# Teaching a Nanobody to Hold an Epimerase

## The starting design and its target

The target is methylmalonyl-CoA epimerase from a Chloroflexota bacterium, an enzyme that interconverts the two mirror-related forms of methylmalonyl-CoA. The binder is a nanobody, a single antibody domain that usually grips its target through three variable loops, CDR1, CDR2 and CDR3. Its residues are numbered straight along the chain, not by an antibody scheme.

Target sequence: MSQEKHNVDQTKAICFAKNVNHIAITVEDINHTIKFYSEIFGSDLVETHVIEDQEVYAAVIEIGDCKLEFIQPIDSNSSIAKFIDKKGFGLHHLCLEVSNLGNVLTKLDLKGINLIDKQPREGLVGDIAFIHPKSMGGVLMELVDSDSIRRN

Starting nanobody sequence: QVKLEESGGGSVQTGGSLRLTCAASGRTSHIVGVGWFRQAPGKEREFVSGIQLIGGGTGYADSVKGRFTISRDNAKNTVDLQMNSLKPEDTAIYYCAAAKSATRNPSYWKMDYWGQGTQVTVSS

Predicted complex (target, then binder):
């Protein structure tokens, strides 16, 4: 293996990923899933949301320092419902925290990374953008601006 | 939008019971929490009880714990507040409210929709 594959030079990185903010999982029955995780793993429900622009219910649980976000479509025409029709239920996306998301997206675009969102937009957790899975080895990647994250 | 209508208010003597009902209509798939609030004359509106529509978690103000029970009926699309052992201090206008986001503690919810209120009067 070359040393560059094992040694990340942060001065050459497009951005620094600070944290994994959450892992999103599509589910058939959000209430059943919350109960099942509570019974099996002792997890606690943190919050629930309607995400109107995506037409989904979302529920967030915490296991240690990690957030799992369960997503159930409200109707069959949402992008989440279409994802489920093609891929089934399961892992949907990962979200990484980065600084200065607008600048990051500009740099990613110049490098030829296939962006779903070329500009930050308002999301549940803060200002967000999605990267197309073609550029991420089949993984749908969400980026959130670390300075925009909503904390209670 | 979501429309909320309260019913079941009225007058009762100390120690009595009342059942309030909040009926939701419109885009009810866009709410995930329902709460009850009350406002006595000359006082600020205060939290009474809340229920998460996903997960079913409930919360109560300390002043009503053990006396009030919040529940929902998905078939009727209603949320009820059963009020037992009523005291003169419970006299207020009771409001139903609904939220698009619902955390574990209902007293912290930002309410997006409000009903018109229903009067509850508890006499000595």
């Amino acid at each position: 293996m070359s040393q560059e594959k094992h040694n990340v030079d942060q001065t050459k990185a497009i951005c620094f990923a600070k944290n994994v903010n959450h892992i999103a999982i599509t589910v058939e029955d959000i209430n059943h899933t919350i109960k099942f995780y509570s019974e099996i793993f002792g997890s606690d429900l943190v919050e629930t949301h309607v995400i109107e622009d995506q037409e989904v219910y979302a529920a967030v649980i915490e296991i240690g320092d990690c957030k799992l976000e369960f997503i159930q479509p409200i109707d069959s025409n949402s992008s989440i419902a279409k994802f489920i029709d093609k891929k089934g239920f399961g892992l949907h996306h990962l979200c990484l925290e980065v600084s200065n998301l607008g600048n990051v997206l500009t740099k990613l675009d110049l490098k030829g990374i296939n962006l779903i969102d070329k500009q930050p937009r308002e999301g549940l957790v803060g200002d967000i953008a999605f990267i197309h899975p073609k550029s991420m080895g089949g993984v749908l990647m969400e980026l959130v601006d670390s300075d925009s994250i909503r904390r209670n | 939008q979501v429309k909320l209508e309260e019913s079941g208010g009225g007058s009762v003597q100390t120690g009595g019971s009342l059942r309030l009902t909040c009926a939701a209509s419109g885009r009810t798939s866009h709410i995930v929490g329902v709460g009850w609030f009350r406002q006595a004359p000359g006082k600020e509106r205060e939290f009474v009880s809340g229920i998460q529509l996903i997960g079913g978690g409930t919360g109560y103000a300390d002043s009503v714990k053990g006396r009030f029970t919040i529940s929902r009926d998905n078939a009727k699309n209603t949320v009820d507040l059963q009020m037992n052992s009523l005291k003169p201090e419970d006299t207020a206008i009771y409001y139903c409210a609904a939220a698009k986001s619902a955390t574990r503690n209902p007293s912290y919810w930002k309410m997006d929709y409000w009903g018109q209120g229903t009067q509850v009067t508890v006499s000595s």

Every structure and every binding effect described here is computed; the effects are plausible, but nothing has been measured. The starting design has no reliably modelled position on the target, so its contacts cannot be read at the outset. Each round makes one or two swaps in the best design so far, and a swap is carried forward only if the new version is predicted to be better.

## CDR1 and CDR2: positions 30 and 54

The first round puts valine in place of His30, in CDR1 of the binder. The new version scores below the starting design, which stays the best design so far. Histidine is polar and can form hydrogen bonds, while valine is purely greasy. Neither version is placed with confidence, though, so the contacts cannot explain the drop.

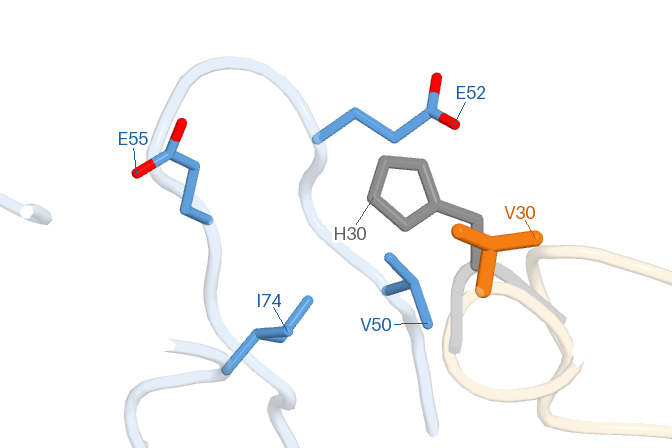
Valine in place of the binder's His30, with the old side chain in gray, the new one in orange and the target's Val50, Glu52, Glu55 and Ile74 in blue. These views use one predicted model apiece and draw its polar contacts as dashes; the text counts only contacts that most of the models share.

The next round moves to CDR2, with lysine in place of Ile54. This swap is predicted to be harmful, and the isoleucine stays. It trades a greasy side chain for a long, positively charged one, which may suit the spot poorly. With no dependable pose before or after, that remains a guess.

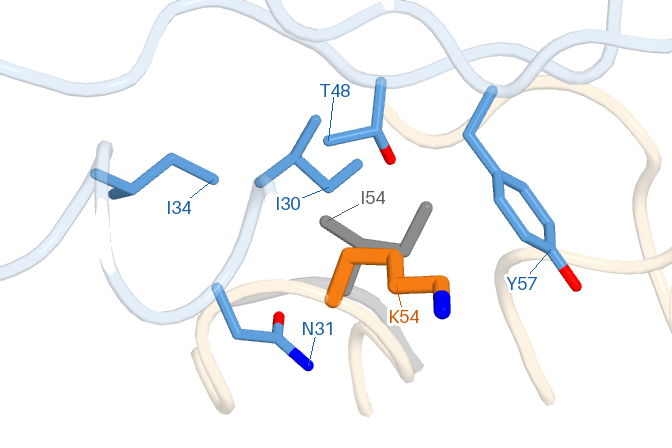
Lysine in place of the binder's Ile54, near the target's Ile30, Asn31, Ile34, Thr48 and Tyr57.

## CDR3: positions 101 to 104

Now CDR3 changes, with proline in place of Thr103. The result is predicted to bind more weakly, so Thr103 is kept. Proline stiffens the chain and removes a polar side chain, and either could matter. The model again gives no trustworthy contacts with which to choose between them.

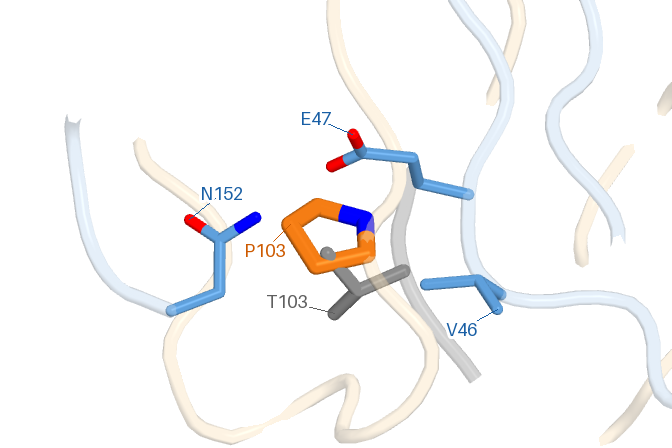
Proline in place of the binder's Thr103, near the target's Val46, Glu47 and Asn152.

Two swaps arrive together in the following round: threonine in place of Ser101 and tyrosine in place of Thr103. The pair scores above the starting design and becomes the best design so far. It also brings the first confident view of the interface. Thr101 hydrogen-bonds to the target's His49 and rests against it, while Tyr103 lies against Glu47 and Asn152 and hydrogen-bonds to Asn152. Tyrosine offers a broad ring as well as a polar group, which may help here, but this round cannot divide the gain between the two swaps.

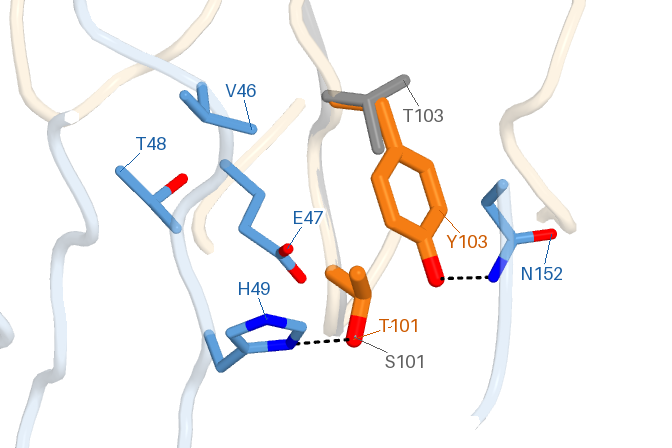
Threonine in place of the binder's Ser101 and tyrosine in place of Thr103, near the target's Val46, Glu47, Thr48, His49 and Asn152.

Next comes threonine in place of Arg104. This version is predicted to bind more weakly than the best design so far, and the arginine remains. Before the swap, the side chain of Arg104 hydrogen-bonds to the backbone of the target's Leu45, and its own backbone pairs with that of Val46. Afterwards the pose is no longer dependable. Threonine is shorter and uncharged, so it probably cannot replace what arginine does.

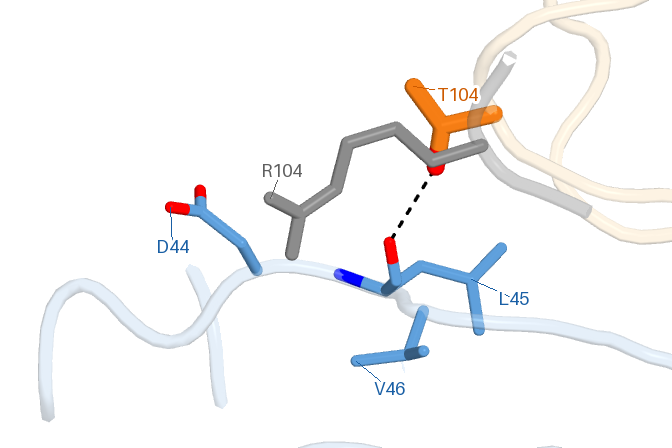
Threonine in place of the binder's Arg104, near the target's Asp44, Leu45 and Val46.

## CDR2 and CDR1: positions 54, 29 and 32

Position 54 returns, this time with tyrosine in place of Ile54. The swap is expected to hurt, and isoleucine is retained. In the best design so far, Ile54 nestles against the target's Ile30, Thr48 and Tyr57, a largely greasy setting. With tyrosine, the confident placement disappears. The larger, more polar side chain may fit less well than compact isoleucine.

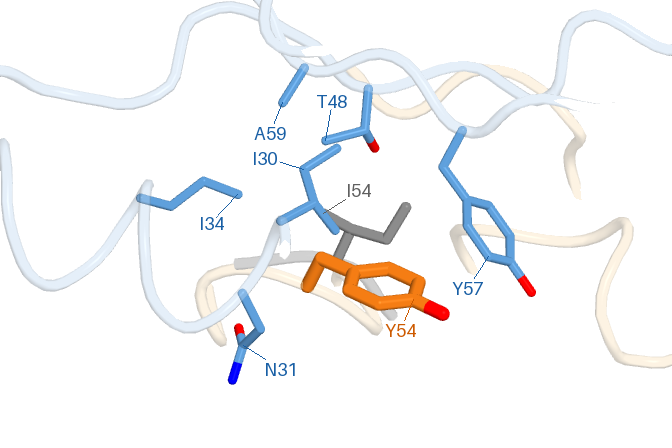
Tyrosine in place of the binder's Ile54, near the target's Ile30, Asn31, Ile34, Thr48, Tyr57 and Ala59.

CDR1 then takes two swaps at once: alanine in place of Ser29 and alanine in place of Val32. Together they are predicted to be severely harmful, and both original residues stay. Ser29 uses its backbone to hydrogen-bond to the target's Tyr57, something alanine could in principle also do. Val32 sits against Thr48, His49 and Tyr57, where alanine offers less greasy surface. That points toward Val32, but the swaps were made together and the pose is lost, so the blame cannot be assigned.

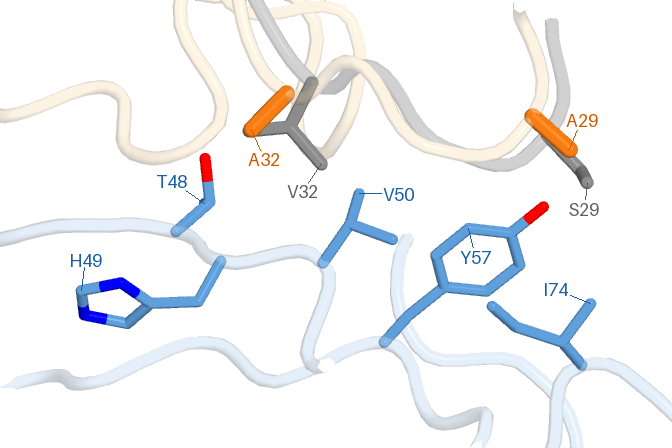
Alanine in place of the binder's Ser29 and Val32, near the target's Thr48, His49, Val50, Tyr57 and Ile74.

## CDR3 again: positions 101, 103, 104 and 108

Threonine in place of Tyr103 undoes one half of the earlier pair while leaving Thr101 alone. It scores below the best design so far, so Tyr103 stays. The tyrosine's contacts with the target's Glu47 and Asn152 can no longer be modelled with confidence. This isolates a predicted benefit of tyrosine over threonine when Thr101 is present, plausibly because the ring covers more of the target.

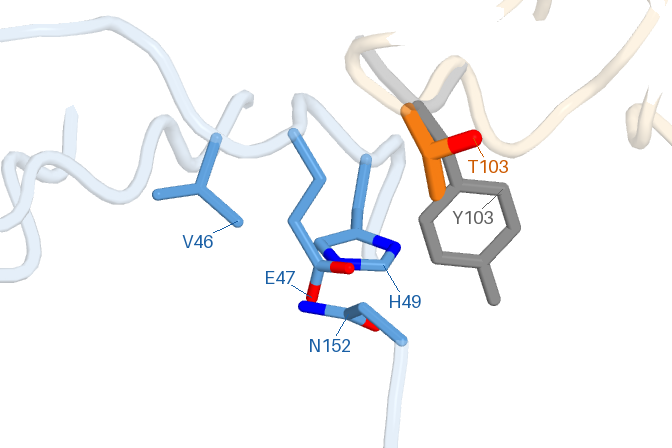
Threonine in place of the binder's Tyr103, near the target's Val46, Glu47, His49 and Asn152.

The next round combines asparagine in place of Thr101 with tryptophan in place of Arg104. The combination is predicted to bind far more weakly, and neither swap is kept. At stake are Thr101's contacts with the target's His49 and Arg104's links to Leu45 and Val46, none of which survives in a reliable pose. Replacing a charged side chain with a bulky aromatic one may contribute, but the share of each swap is unknown.

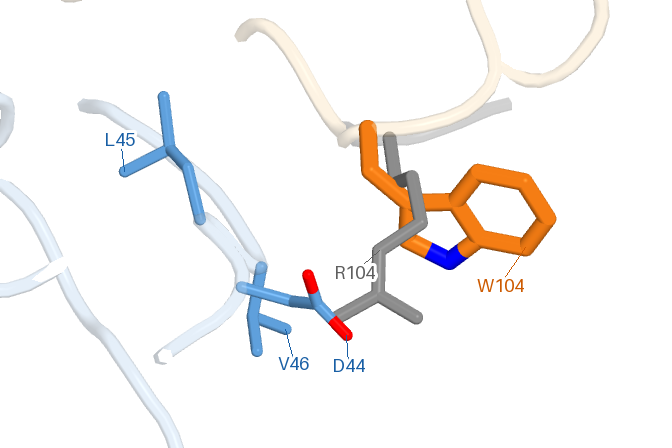
Tryptophan in place of the binder's Arg104, near the target's Asp44, Leu45 and Val46.

Farther along CDR3, leucine takes the place of Tyr108. This swap is predicted to be harmless, with a score about level with the best design so far, and it is not carried forward. Both side chains only graze the target's Asn152, which fits the small effect. Nearby, Tyr103 loses its hydrogen bond to Asn152 without a clear predicted penalty.

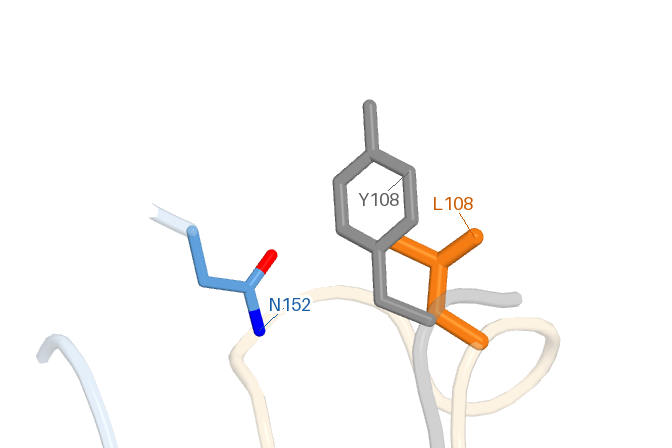
Leucine in place of the binder's Tyr108, near the target's Asn152.

## The tip of CDR2 and the middle of CDR3: positions 53 and 102

In CDR2, arginine replaces Leu53. The new version scores far below the best design so far, and leucine stays. Leu53 makes only slight contact with the target's Asn31, so lost contacts do not account for such a large drop. A long, charged side chain may be poorly tolerated here, but without a confident pose the cause stays open.

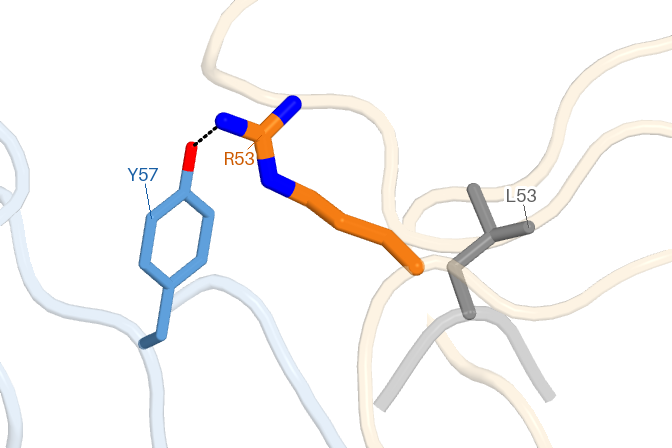
Arginine in place of the binder's Leu53, near the target's Tyr57.

In CDR3, threonine replaces Ala102. This version is predicted to bind far more tightly and becomes the best design so far. The backbone at 102 already pairs with the backbone of the target's Thr48, and that pairing remains. The new side chain adds a hydrogen bond to Thr48, which alanine has no polar group to make. Elsewhere, His30 now rests against Ile74, while Tyr103 gives up its hydrogen bond to Asn152.

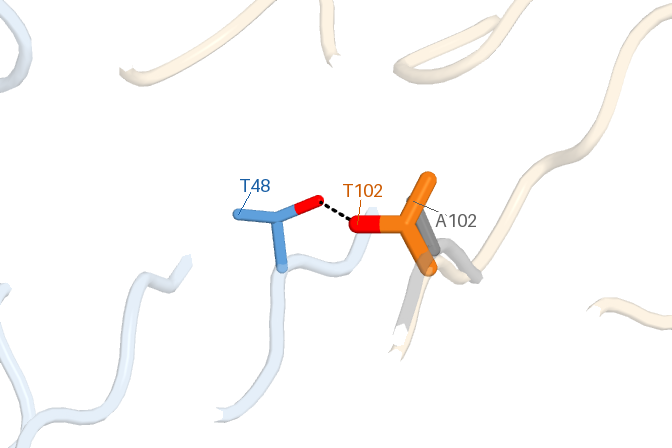
Threonine in place of the binder's Ala102, near the target's Thr48.

## CDR1 and CDR2 side chains: positions 32 and 53

Phenylalanine in place of Val32 is the next swap. It is predicted to bind more weakly, and valine is retained. The larger ring reaches the target's Ile30 and Val50 as well as Thr48 and Tyr57, but no longer touches His49. Around it, Ser29 gains a hydrogen bond to Tyr57, His30 meets Tyr57 and Gln52 meets Leu45. In exchange, Arg27 loses its salt bridge with Glu55, and His30 loses its hydrogen bond to Glu55 and its contact with Ile74. The added bulk may disturb these neighbors.

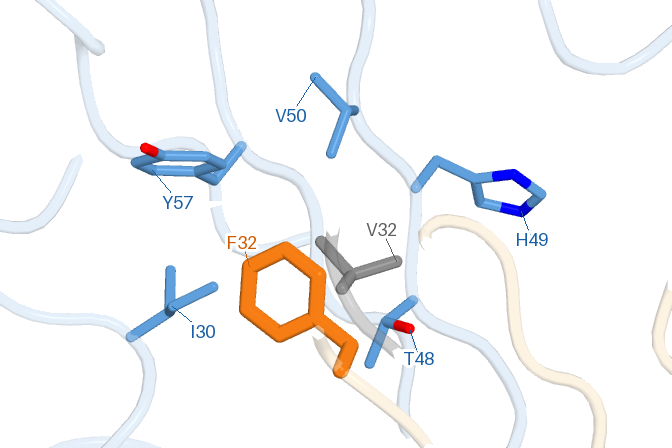
Phenylalanine in place of the binder's Val32, near the target's Ile30, Thr48, His49, Val50 and Tyr57.

Leu53 comes up again, now with isoleucine in its place. The prediction is essentially unchanged, and leucine stays. The two side chains are similar in size and greasiness, and each makes only marginal contact with the target's Asn31.

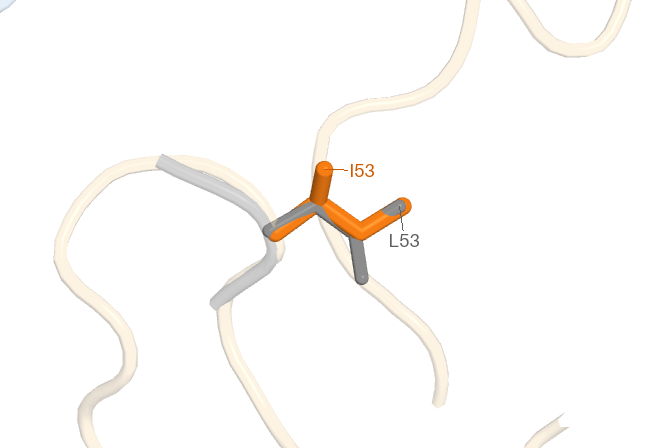
Isoleucine in place of the binder's Leu53, with no target residue close enough to be drawn.

## CDR3 and its neighbor in CDR1: positions 101, 104 and 32

Serine in place of Thr101 restores the residue the starting design had there. It is expected to help, and this version becomes the best design so far. Serine keeps the hydrogen bond to the target's His49 and still rests against it. Tyr103 now also touches His49, while Val32 loses contact with Thr48. Serine's smaller size may give Tyr103 more room.

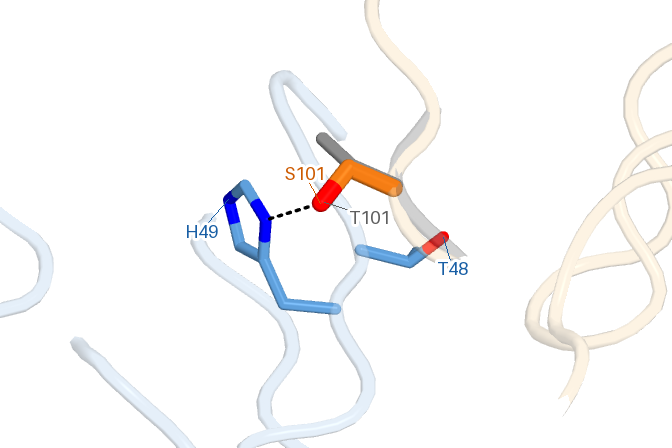
Serine in place of the binder's Thr101, near the target's Thr48 and His49.

Two bulky aromatics come next: tryptophan in place of Ser101 and phenylalanine in place of Arg104. Together they are predicted to hurt binding badly, and neither is kept. Ser101's contacts with His49 are no longer modelled with confidence. The same goes for Arg104's salt bridges with the target's Asp44 and Glu62 and its contacts with Val46. Phenylalanine has no charge with which to replace those bridges, but the round does not separate the two swaps.

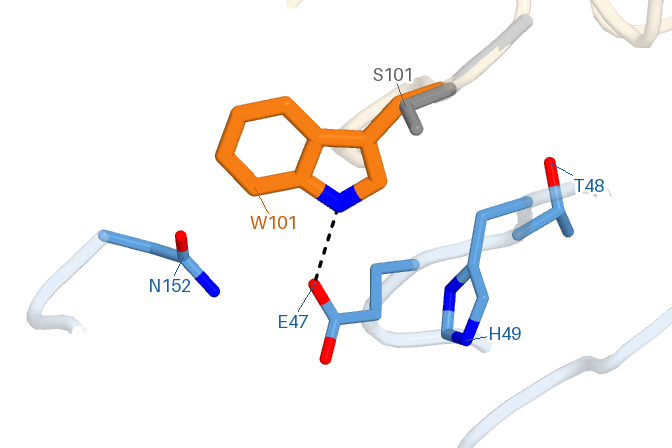
Tryptophan in place of the binder's Ser101, near the target's Glu47, Thr48, His49 and Asn152.

Serine in place of Val32 is paired with alanine in place of Arg104. The double swap scores below the best design so far, which stands. Ser32 hydrogen-bonds to the target's Thr48 and rests on it, but contacts with His49 and Tyr57 go. Ala104 keeps the backbone pairing with Val46 but loses the salt bridges, as an uncharged side chain must. Tyr108 gains contact with Asn152, while Arg27 loses its salt bridge with Glu55 and His30 its contacts with Glu55 and Ile74. The separate effects cannot be told apart.

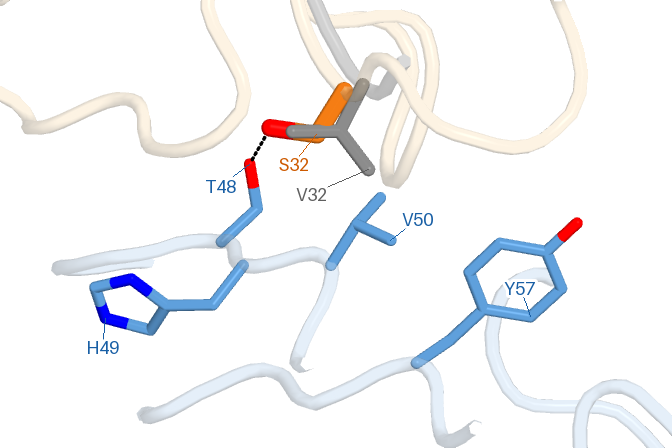
Serine in place of the binder's Val32, near the target's Thr48, His49, Val50 and Tyr57.

## The final design

The overall best is the version with Ser101, Thr102 and Tyr103. It differs from the starting design only by threonine in place of Ala102 and tyrosine in place of Thr103, and is predicted to bind far more tightly.

Final nanobody sequence: QVKLEESGGGSVQTGGSLRLTCAASGRTSHIVGVGWFRQAPGKEREFVSGIQLIGGGTGYADSVKGRFTISRDNAKNTVDLQMNSLKPEDTAIYYCAAAKSTYRNPSYWKMDYWGQGTQVTVSS

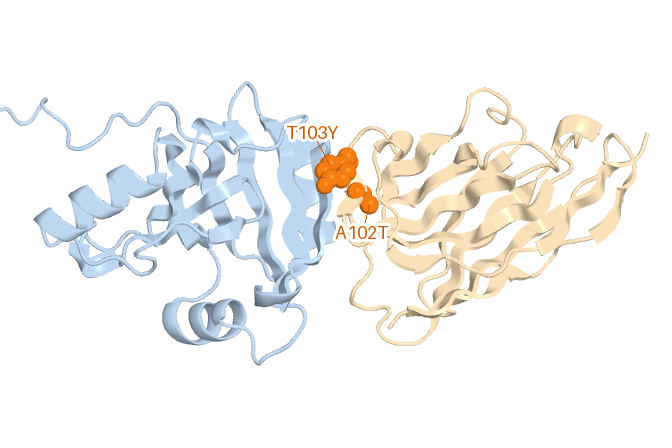
The whole final complex, with the target in pale blue, the binder in pale orange and the side chains that differ from the starting design as orange spheres.

## What this target wants from a binder

The predictions favor a CDR3 that runs along the target's strand from Asp44 to Val50, pairing backbone to backbone. Position 102 wants a small polar side chain: threonine adds a hydrogen bond to Thr48 and is clearly preferred to alanine. Position 103 favors tyrosine, which spreads over Glu47, His49 and Asn152. At 101, serine is preferred to threonine, and larger replacements appeared only in poor combinations.

Position 104 favors arginine, facing the acidic Asp44 and Glu62. Threonine alone is predicted to hurt there, and every other replacement did poorly alongside a second swap. Position 54 favors isoleucine against Ile30, Thr48 and Tyr57, over either lysine or tyrosine. Position 32 favors valine over phenylalanine; alanine and serine also look unfavorable, though only in paired swaps.

Arg27 and His30 both meet Glu55 in the final model. Valine at 30 scored worse, but without a pose to explain it, and Arg27 was never changed. At the margins, position 53 accepts leucine or isoleucine but not arginine, and 108 accepts tyrosine or leucine. The predictions advise against giving up the positive charge at 104, putting charge at 53 or 54, or adding bulk at 32.